Editing a minibinder against Helicobacter pylori NusG

Target sequence, from the transcription termination/antitermination protein NusG: MMDWYAIQTYSGSEQSVKKAIENLANDHDIRDRIQEIIVPTEDIIEVSKKSKTKVMERSLYPGYVFIKVDLDTVLWHKIQSLPRVSRFIGENKKPTPLSEADIGHILEKMNNRAAPKPKIFFEQGEVVRVVEGPFANFTATVEEYDVEHRKLKLNVSIFGRTTPIEILYSQVEKII

Starting binder, a helical design of 63 residues: SRERRERAEAVIFVYVQIAMAFWYRGEYDEVRRHMRRMRRYVRENGENEEANLFLRNMARWLQ

Structure prediction before any mutation:
Amino acid sequence: MMDWYAIQTYSGSEQSVKKAIENLANDHDIRDRIQEIIVPTEDIIEVSKKSKTKVMERSLYPGYVFIKVDLDTVLWHKIQSLPRVSRFIGENKKPTPLSEADIGHILEKMNNRAAPKPKIFFEQGEVVRVVEGPFANFTATVEEYDVEHRKLKLNVSIFGRTTPIEILYSQVEKII
Amino acid sequence: SRERRERAEAVIFVYVQIAMAFWYRGEYDEVRRHMRRMRRYVRENGENEEANLFLRNMARWLQ
Repeated sequence: MMDWYAIQTYSGSEQSVKKAIENLANDHDIRDRIQEIIVPTEDIIEVSKKSKTKVMERSLYPGYVFIKVDLDTVLWHKIQSLPRVSRFIGENKKPTPLSEADIGHILEKMNNRAAPKPKIFFEQGEVVRVVEGPFANFTATVEEYDVEHRKLKLNVSIFGRTTPIEILYSQVEKII
Repeated sequence: SRERRERAEAVIFVYVQIAMAFWYRGEYDEVRRHMRRMRRYVRENGENEEANLFLRNMARWLQ
């Protein structure tokens, strides 16, 4: 029975752990039980102070590897014994299968890496989430935008009230 | 009660407005002072998830 699982690794070791699991899969009995090993990444655009745009690849979930596998106790312990593997994610340290919804969300973000995220224009009244600053993780609505200076005037919702803030385009994300 | 929570939220909202006014001016010592007042008020008048989020975000920003 093939299910998805999350494996916690040391940060920065995700690809080495993937390779180590692939090497375990060279065994006949294990190869058919491991269907897929995924280290989710994204391409990001960094705007430097020198106005250069640089495309970089970043782990979406640092310290985590996702695996589709027919897992039993023996294979669980074999994988967990690999270098730089901490544990399978689950209750009481026993592996818990991920739901199709959760893994679908992870895969959707990976599929959006085909191109760097473009600069996007905002619409007046659009709902966004603040990602940096004192109101990080709050929702807000766009009141005005300034494409030339890359600024947004938002109305942040807090306690059912609104407060205006001004932030950069890079400090928000659209809610879909 | 709902009435008590609404009164606490109004007070906390005022603290948020004052802290943001100082933050926009770059007067970060005043921001820290008002955040301490807000944190004390939240502790004494019941935990508020959005207030705690704002407090954590501002503390992180000012480090």

The site on NusG was built from strands and loops. One stretch carried Pro134, Phe135 and Phe138, and another ran from Ile158 and Phe159 to Thr163. The binder met this largely hydrophobic surface with its first and third helices and the loop leading into the third. All structures and outcomes described here were computed, and none was measured in an experiment. Each round applied one or more edits to the running best, which at first was the starting design.

Round 1. Glu9Met + Phe54Met ranked far lower than the starting design. Glu9, on the binder's first helix, had rested against target Phe159, while Phe54, on the third, had covered target Pro134 and Phe135. The edited binder could not be placed reliably on NusG. Trading a flat ring for a flexible chain may have undermined the packing, but the effects of the two edits could not be separated, and both were dropped.

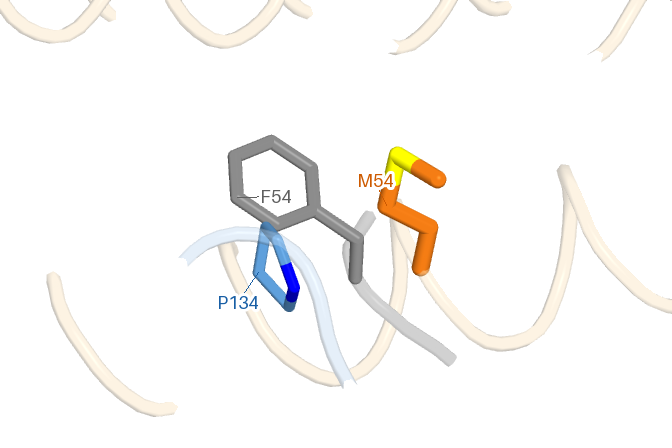
Phe54Met near target Pro134, with the old binder overlaid on the new pose, the old side chain in gray, the new one in orange and the target residue in blue. Each close-up shows one of several predicted models, with close polar atoms joined by dashes; the description keeps to bonds found in a majority of the models.

Round 2. With Met20Tyr + Asn48Ile + Glu50Leu, the design ranked lower and was set aside. Binder Met20 had touched target Pro134 and Phe135, and the loop residue Asn48 had touched target Phe159. Binder Glu50, on the third helix, had lain across target Phe138, Ile158 and Phe159 and hydrogen-bonded to the Phe159 backbone. A leucine side chain cannot make such a bond, which was one possible cost, though no dependable pose emerged to show what happened.

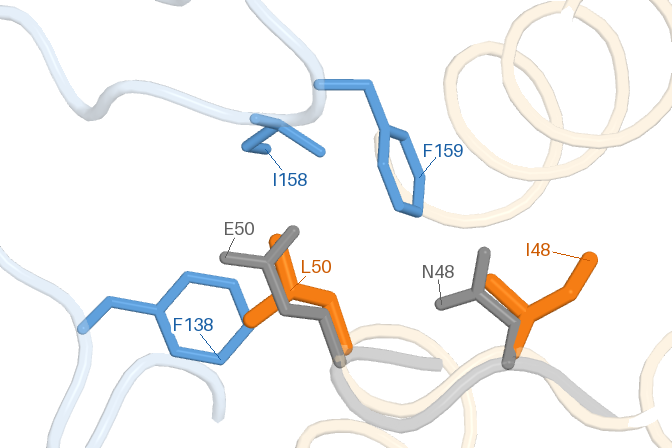
Glu50Leu and Asn48Ile with target Phe138, Ile158 and Phe159, the old binder overlaid on the new pose.

Round 3. Ile12Met ranked higher and became the running best. This position on the binder's first helix lay against target Phe159 both before and after the edit. Methionine is longer than isoleucine and unbranched, so it may have settled more comfortably against the ring, but the unchanged contact did not itself explain the gain.

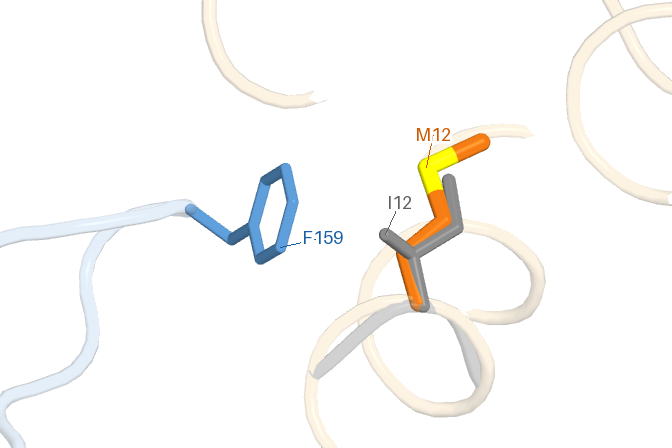
Ile12Met beside target Phe159, with the old binder superimposed on the new pose.

Round 4. Glu9Lys + Phe13Leu + Phe54Leu ranked far lower than the running best. Binder Glu9 had bordered target Phe159, and binder Phe13 had spanned target Ile158, Phe159, Arg161, Thr162 and Thr163. In the running best, binder Phe54 reached target Phe138 as well as Pro134 and Phe135. The variant had no trustworthy placement and was discarded. Leucine kept the hydrophobic character but gave up the broad rings, and lysine may have put a positive charge near target Arg161; any of these could have contributed.

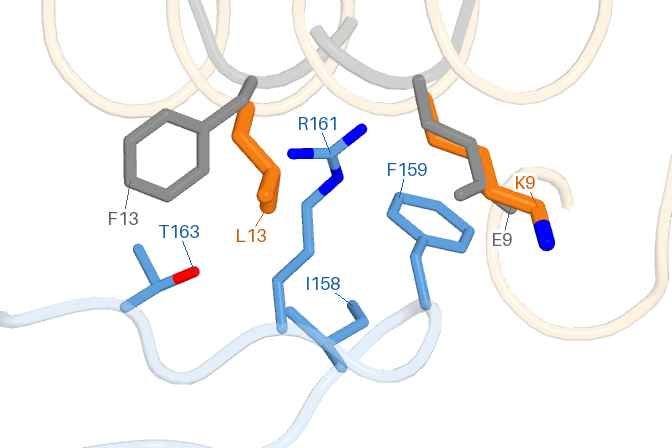
Phe13Leu and Glu9Lys with target Ile158, Phe159, Arg161 and Thr163, the old binder overlaid on the new pose.

Round 5. Next came Met12Gln + Met38Leu, which ranked lower, so both methionines stayed. The binder's new Gln12 still met target Phe159. Met38, on its second helix, had grazed that same ring, whereas Leu38 made no consistent contact, and binder Phe54 lost touch with target Phe138. A thinner hydrophobic surround for Phe159 was a plausible reading, with neither edit singled out.

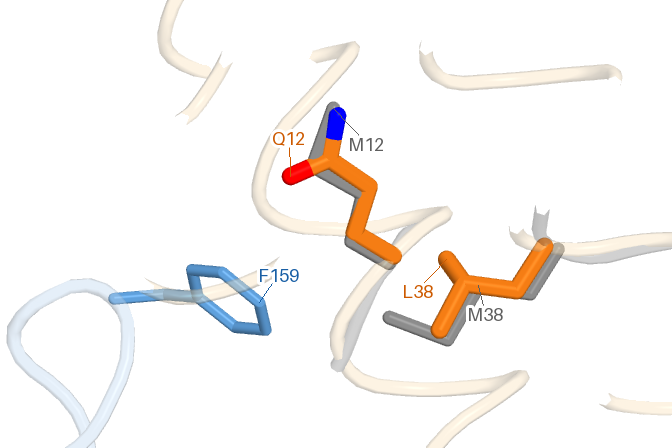
Met12Gln and Met38Leu, shown with target Phe159.

Round 6. Phe54Val, made alone, ranked far lower and was rejected. The binder's phenylalanine had bridged target Pro134, Phe135 and Phe138, and with valine there the binder's position on the target became uncertain. Here the loss could be assigned to one residue. Aromatic rings pack well against proline and against other rings, and the short, branched valine probably could not fill that space. This also fitted the earlier rounds that put methionine or leucine here.

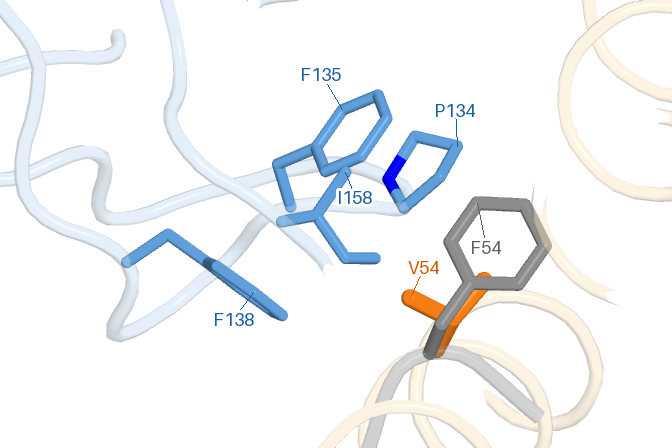
Phe54Val with target Pro134, Phe135, Phe138 and Ile158.

Round 7. Trp61Pro left the ranking about level and was not kept. Binder Trp61 had only brushed target Gly133, and proline made no lasting contact. Elsewhere, binder Tyr24 gained a hydrogen bond to the backbone of target Glu166, while binder Phe54 and Asn57 lost their packing against target Phe138 and Ala136, respectively. Proline usually disrupts a helix, but so near the end of the chain there may have been little to disrupt.

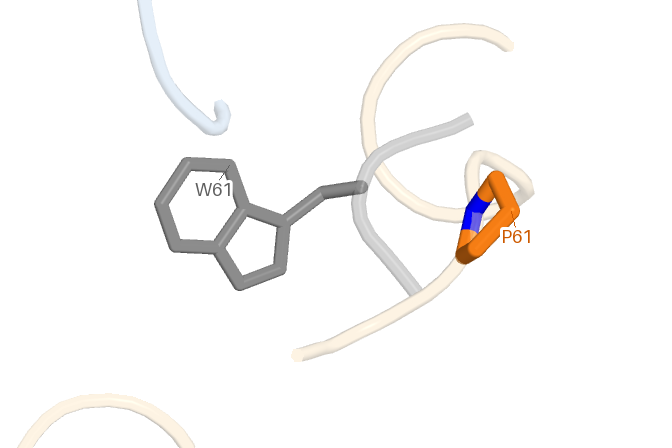
Trp61Pro, with the old binder superimposed on the new pose and no target residue near enough to draw.

Round 8. The pair Phe13Glu + Asn57Tyr ranked far lower, leaving the running best unchanged. Binder Phe13 had covered the target patch around Ile158 and Phe159. Binder Asn57 had nestled against target Pro134 and Ala136 and hydrogen-bonded to the backbone of both. No convincing complex was predicted afterward. One edit put a charge in place of a hydrophobic ring and the other replaced a compact amide with a bulky ring, so either might have been responsible.

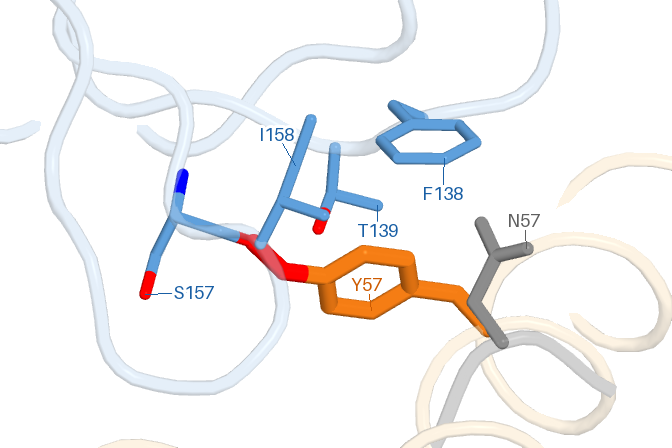
Asn57Tyr with target Phe138, Thr139, Ser157 and Ile158, the old binder overlaid on the new pose.

Round 9. Asn48Asp ranked about the same as the running best and was not adopted. Aspartate has nearly the shape of asparagine, and this binder loop residue stayed against target Phe159. Binder Glu9 gained a salt bridge to target Arg161, and binder Tyr24 a hydrogen bond to the backbone of target Glu166. These extra polar contacts brought no clear advantage.

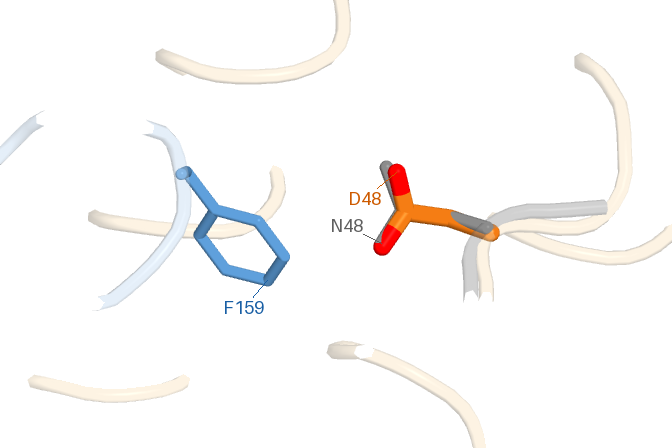
Asn48Asp beside target Phe159.

Round 10. Tyr24Glu + Leu53Met ranked lower and went no further. Binder Tyr24 had skimmed target Pro164, Ile165 and Glu166, while glutamate found no stable partner. Binder Leu53 had touched target Asn137 and Phe138, and methionine kept only Phe138. Binder Trp61 picked up contacts with target Glu132, Gly133 and Pro134, but binder Phe54 and Asn57 again lost packing against target Phe138 and Ala136. The third helix may have shifted, gaining at its tip and losing in its middle.

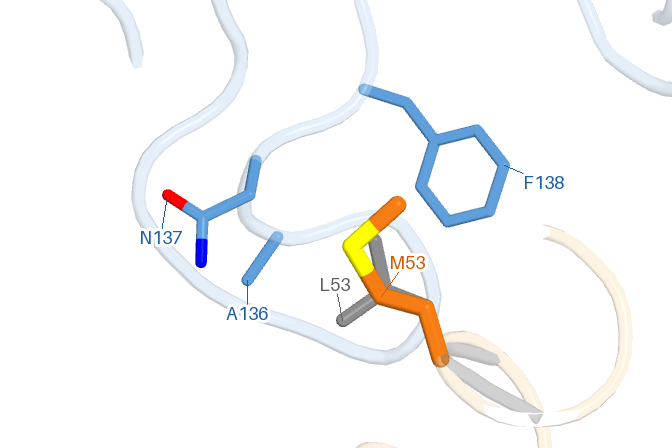
Leu53Met with target Ala136, Asn137 and Phe138.

Round 11. After Met12Gln + Trp23Phe, the ranking was essentially unchanged, and the running best stood. Binder residue 12 still met target Phe159 and binder residue 23 still met target Pro134, although binder Asn48 came away from Phe159 and binder Phe54 from target Phe138. Glutamine was therefore tolerable in this company. Either Met38Leu had mattered in round 5, or Trp23Phe offset a cost here.

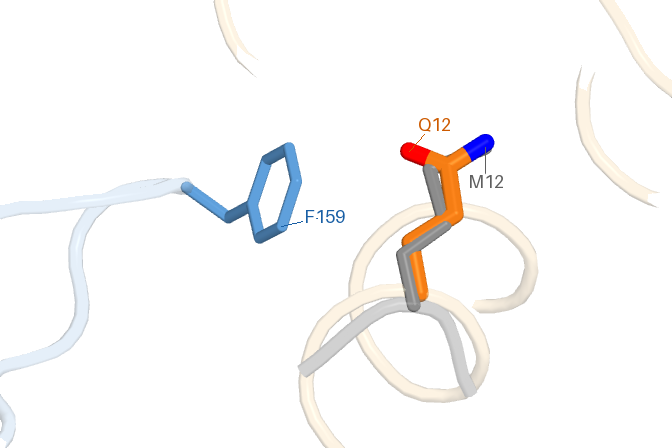
Met12Gln beside target Phe159.

Round 12. Glu9Phe + Phe54Tyr ranked slightly lower and was not retained. Both new binder residues kept the old target partners: Phe159 for Phe9, and Pro134, Phe135 and Phe138 for Tyr54. Among other shifts, binder Glu6 gained a salt bridge to target Arg161, while binder Phe13 lost target Thr163 and binder Asn48 lost target Phe159. Every design without a ring at position 54 had fallen much further, which suggested that an aromatic side chain suited this spot.

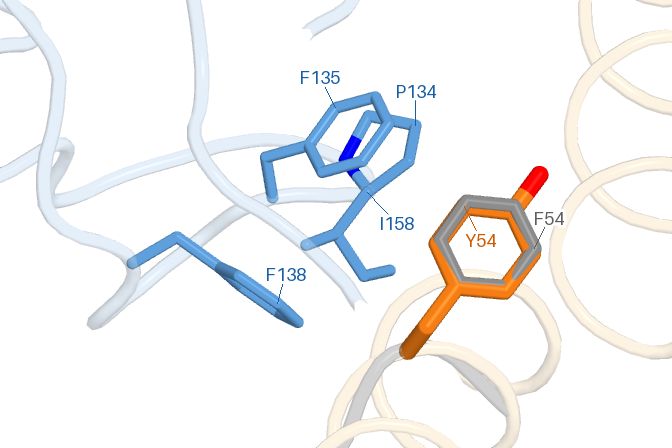
Phe54Tyr with target Pro134, Phe135, Phe138 and Ile158, the old binder overlaid on the new pose.

Round 13. With Ala19Ile + Trp61Glu, the design ranked higher, and both edits were carried forward. Binder Glu61 settled against target Gly133 and Pro134, where tryptophan had made only glancing contact with Gly133, while binder Trp23 eased away from Pro134. Binder position 19 had no regular target contact before or after. The slimmer glutamate may have fitted the target loop better, or isoleucine may have helped the binder's own packing; the pair shared the credit.

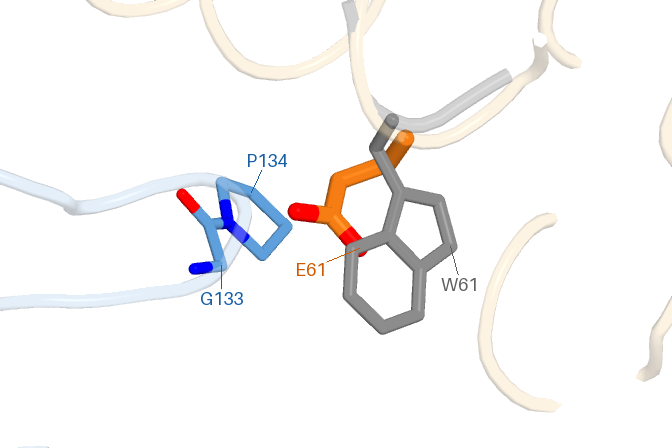
Trp61Glu with target Gly133 and Pro134.

Round 14. Trp23Phe + His34Trp + Asn48Asp ranked higher and became the running best. The contacts offered no explanation. Binder residue 23 still only grazed target Pro134, residue 34 on the second helix still lacked a consistent target contact, and binder residue 48 stayed against target Phe159. Asn48Asp had been neutral alone in an earlier background, hinting at a role for the aromatic edits or the combination, perhaps within the binder's fold.

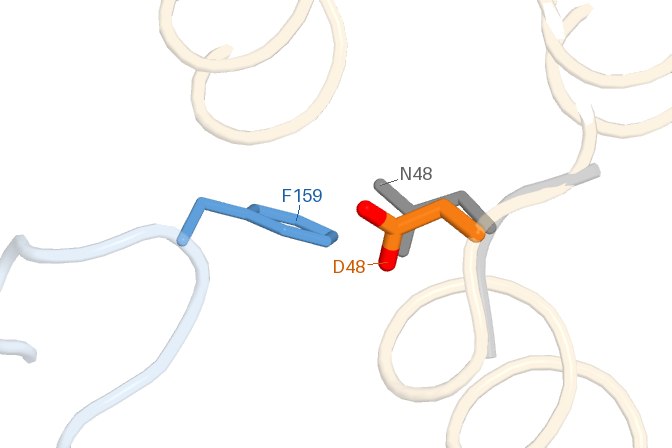
Asn48Asp, shown with target Phe159.

Round 15. Glu50Tyr ranked lower, so glutamate stayed. Binder Glu50 had contacted target Phe138, Ile158 and Phe159 and hydrogen-bonded to the Phe159 backbone, whereas tyrosine kept only Phe138. Binder Val16 also lost its packing against target Phe159, and binder Asn57 against target Ala136. Glutamate seemed to offer a fit that the larger ring could not reproduce, with a carbon stem for packing and a polar tip for the backbone.

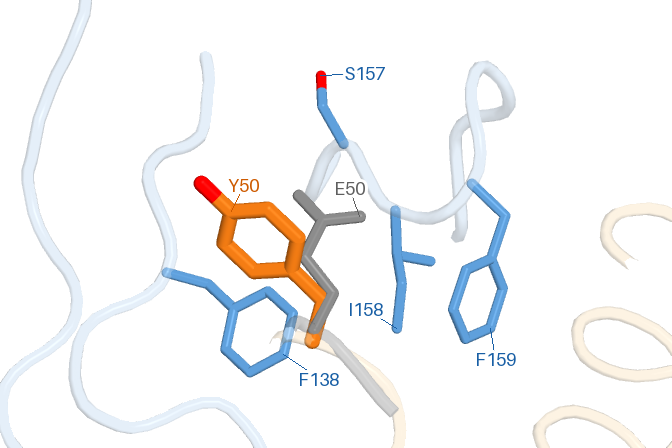
Glu50Tyr with target Phe138, Ser157, Ile158 and Phe159.

The overall best was the design from round 14, carrying Ile12Met + Ala19Ile + Trp23Phe + His34Trp + Asn48Asp + Trp61Glu. It ranked far higher than the start, and its interface was predicted with confidence.

Final sequence: SRERRERAEAVMFVYVQIIMAFFYRGEYDEVRRWMRRMRRYVRENGEDEEANLFLRNMARELQ

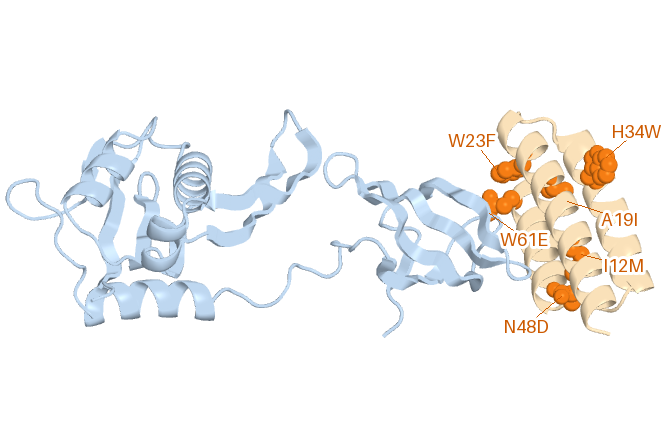
The whole final complex, with the target in pale blue, the binder in pale orange and the side chains that differ from the start as orange spheres.

What did this target want from a binder? The predictions favored close cover of two hydrophobic patches. Against target Pro134, Phe135 and Phe138, the clearest preference was an aromatic ring at binder position 54, with binder Val16, Met20, Leu53 and Met58 sharing the patch. Around target Ile158 and Phe159, they favored methionine over isoleucine at binder position 12, and apparently a phenylalanine at 13, although that residue was never edited alone. Polar binder residues completed the modelled interface: Glu50 and Asn57 hydrogen-bonded to the target backbone, Gln17 bonded to target Thr163, and Glu61 lay against target Gly133 and Pro134.

The predictions disfavored a small aliphatic side chain at binder position 54 and a bulky ring at 50. Combinations that removed the ring at 13 or 54, or replaced the backbone-bonding residue at 50 or 57, also ranked lower. The favored designs left those positions intact and made their changes around them.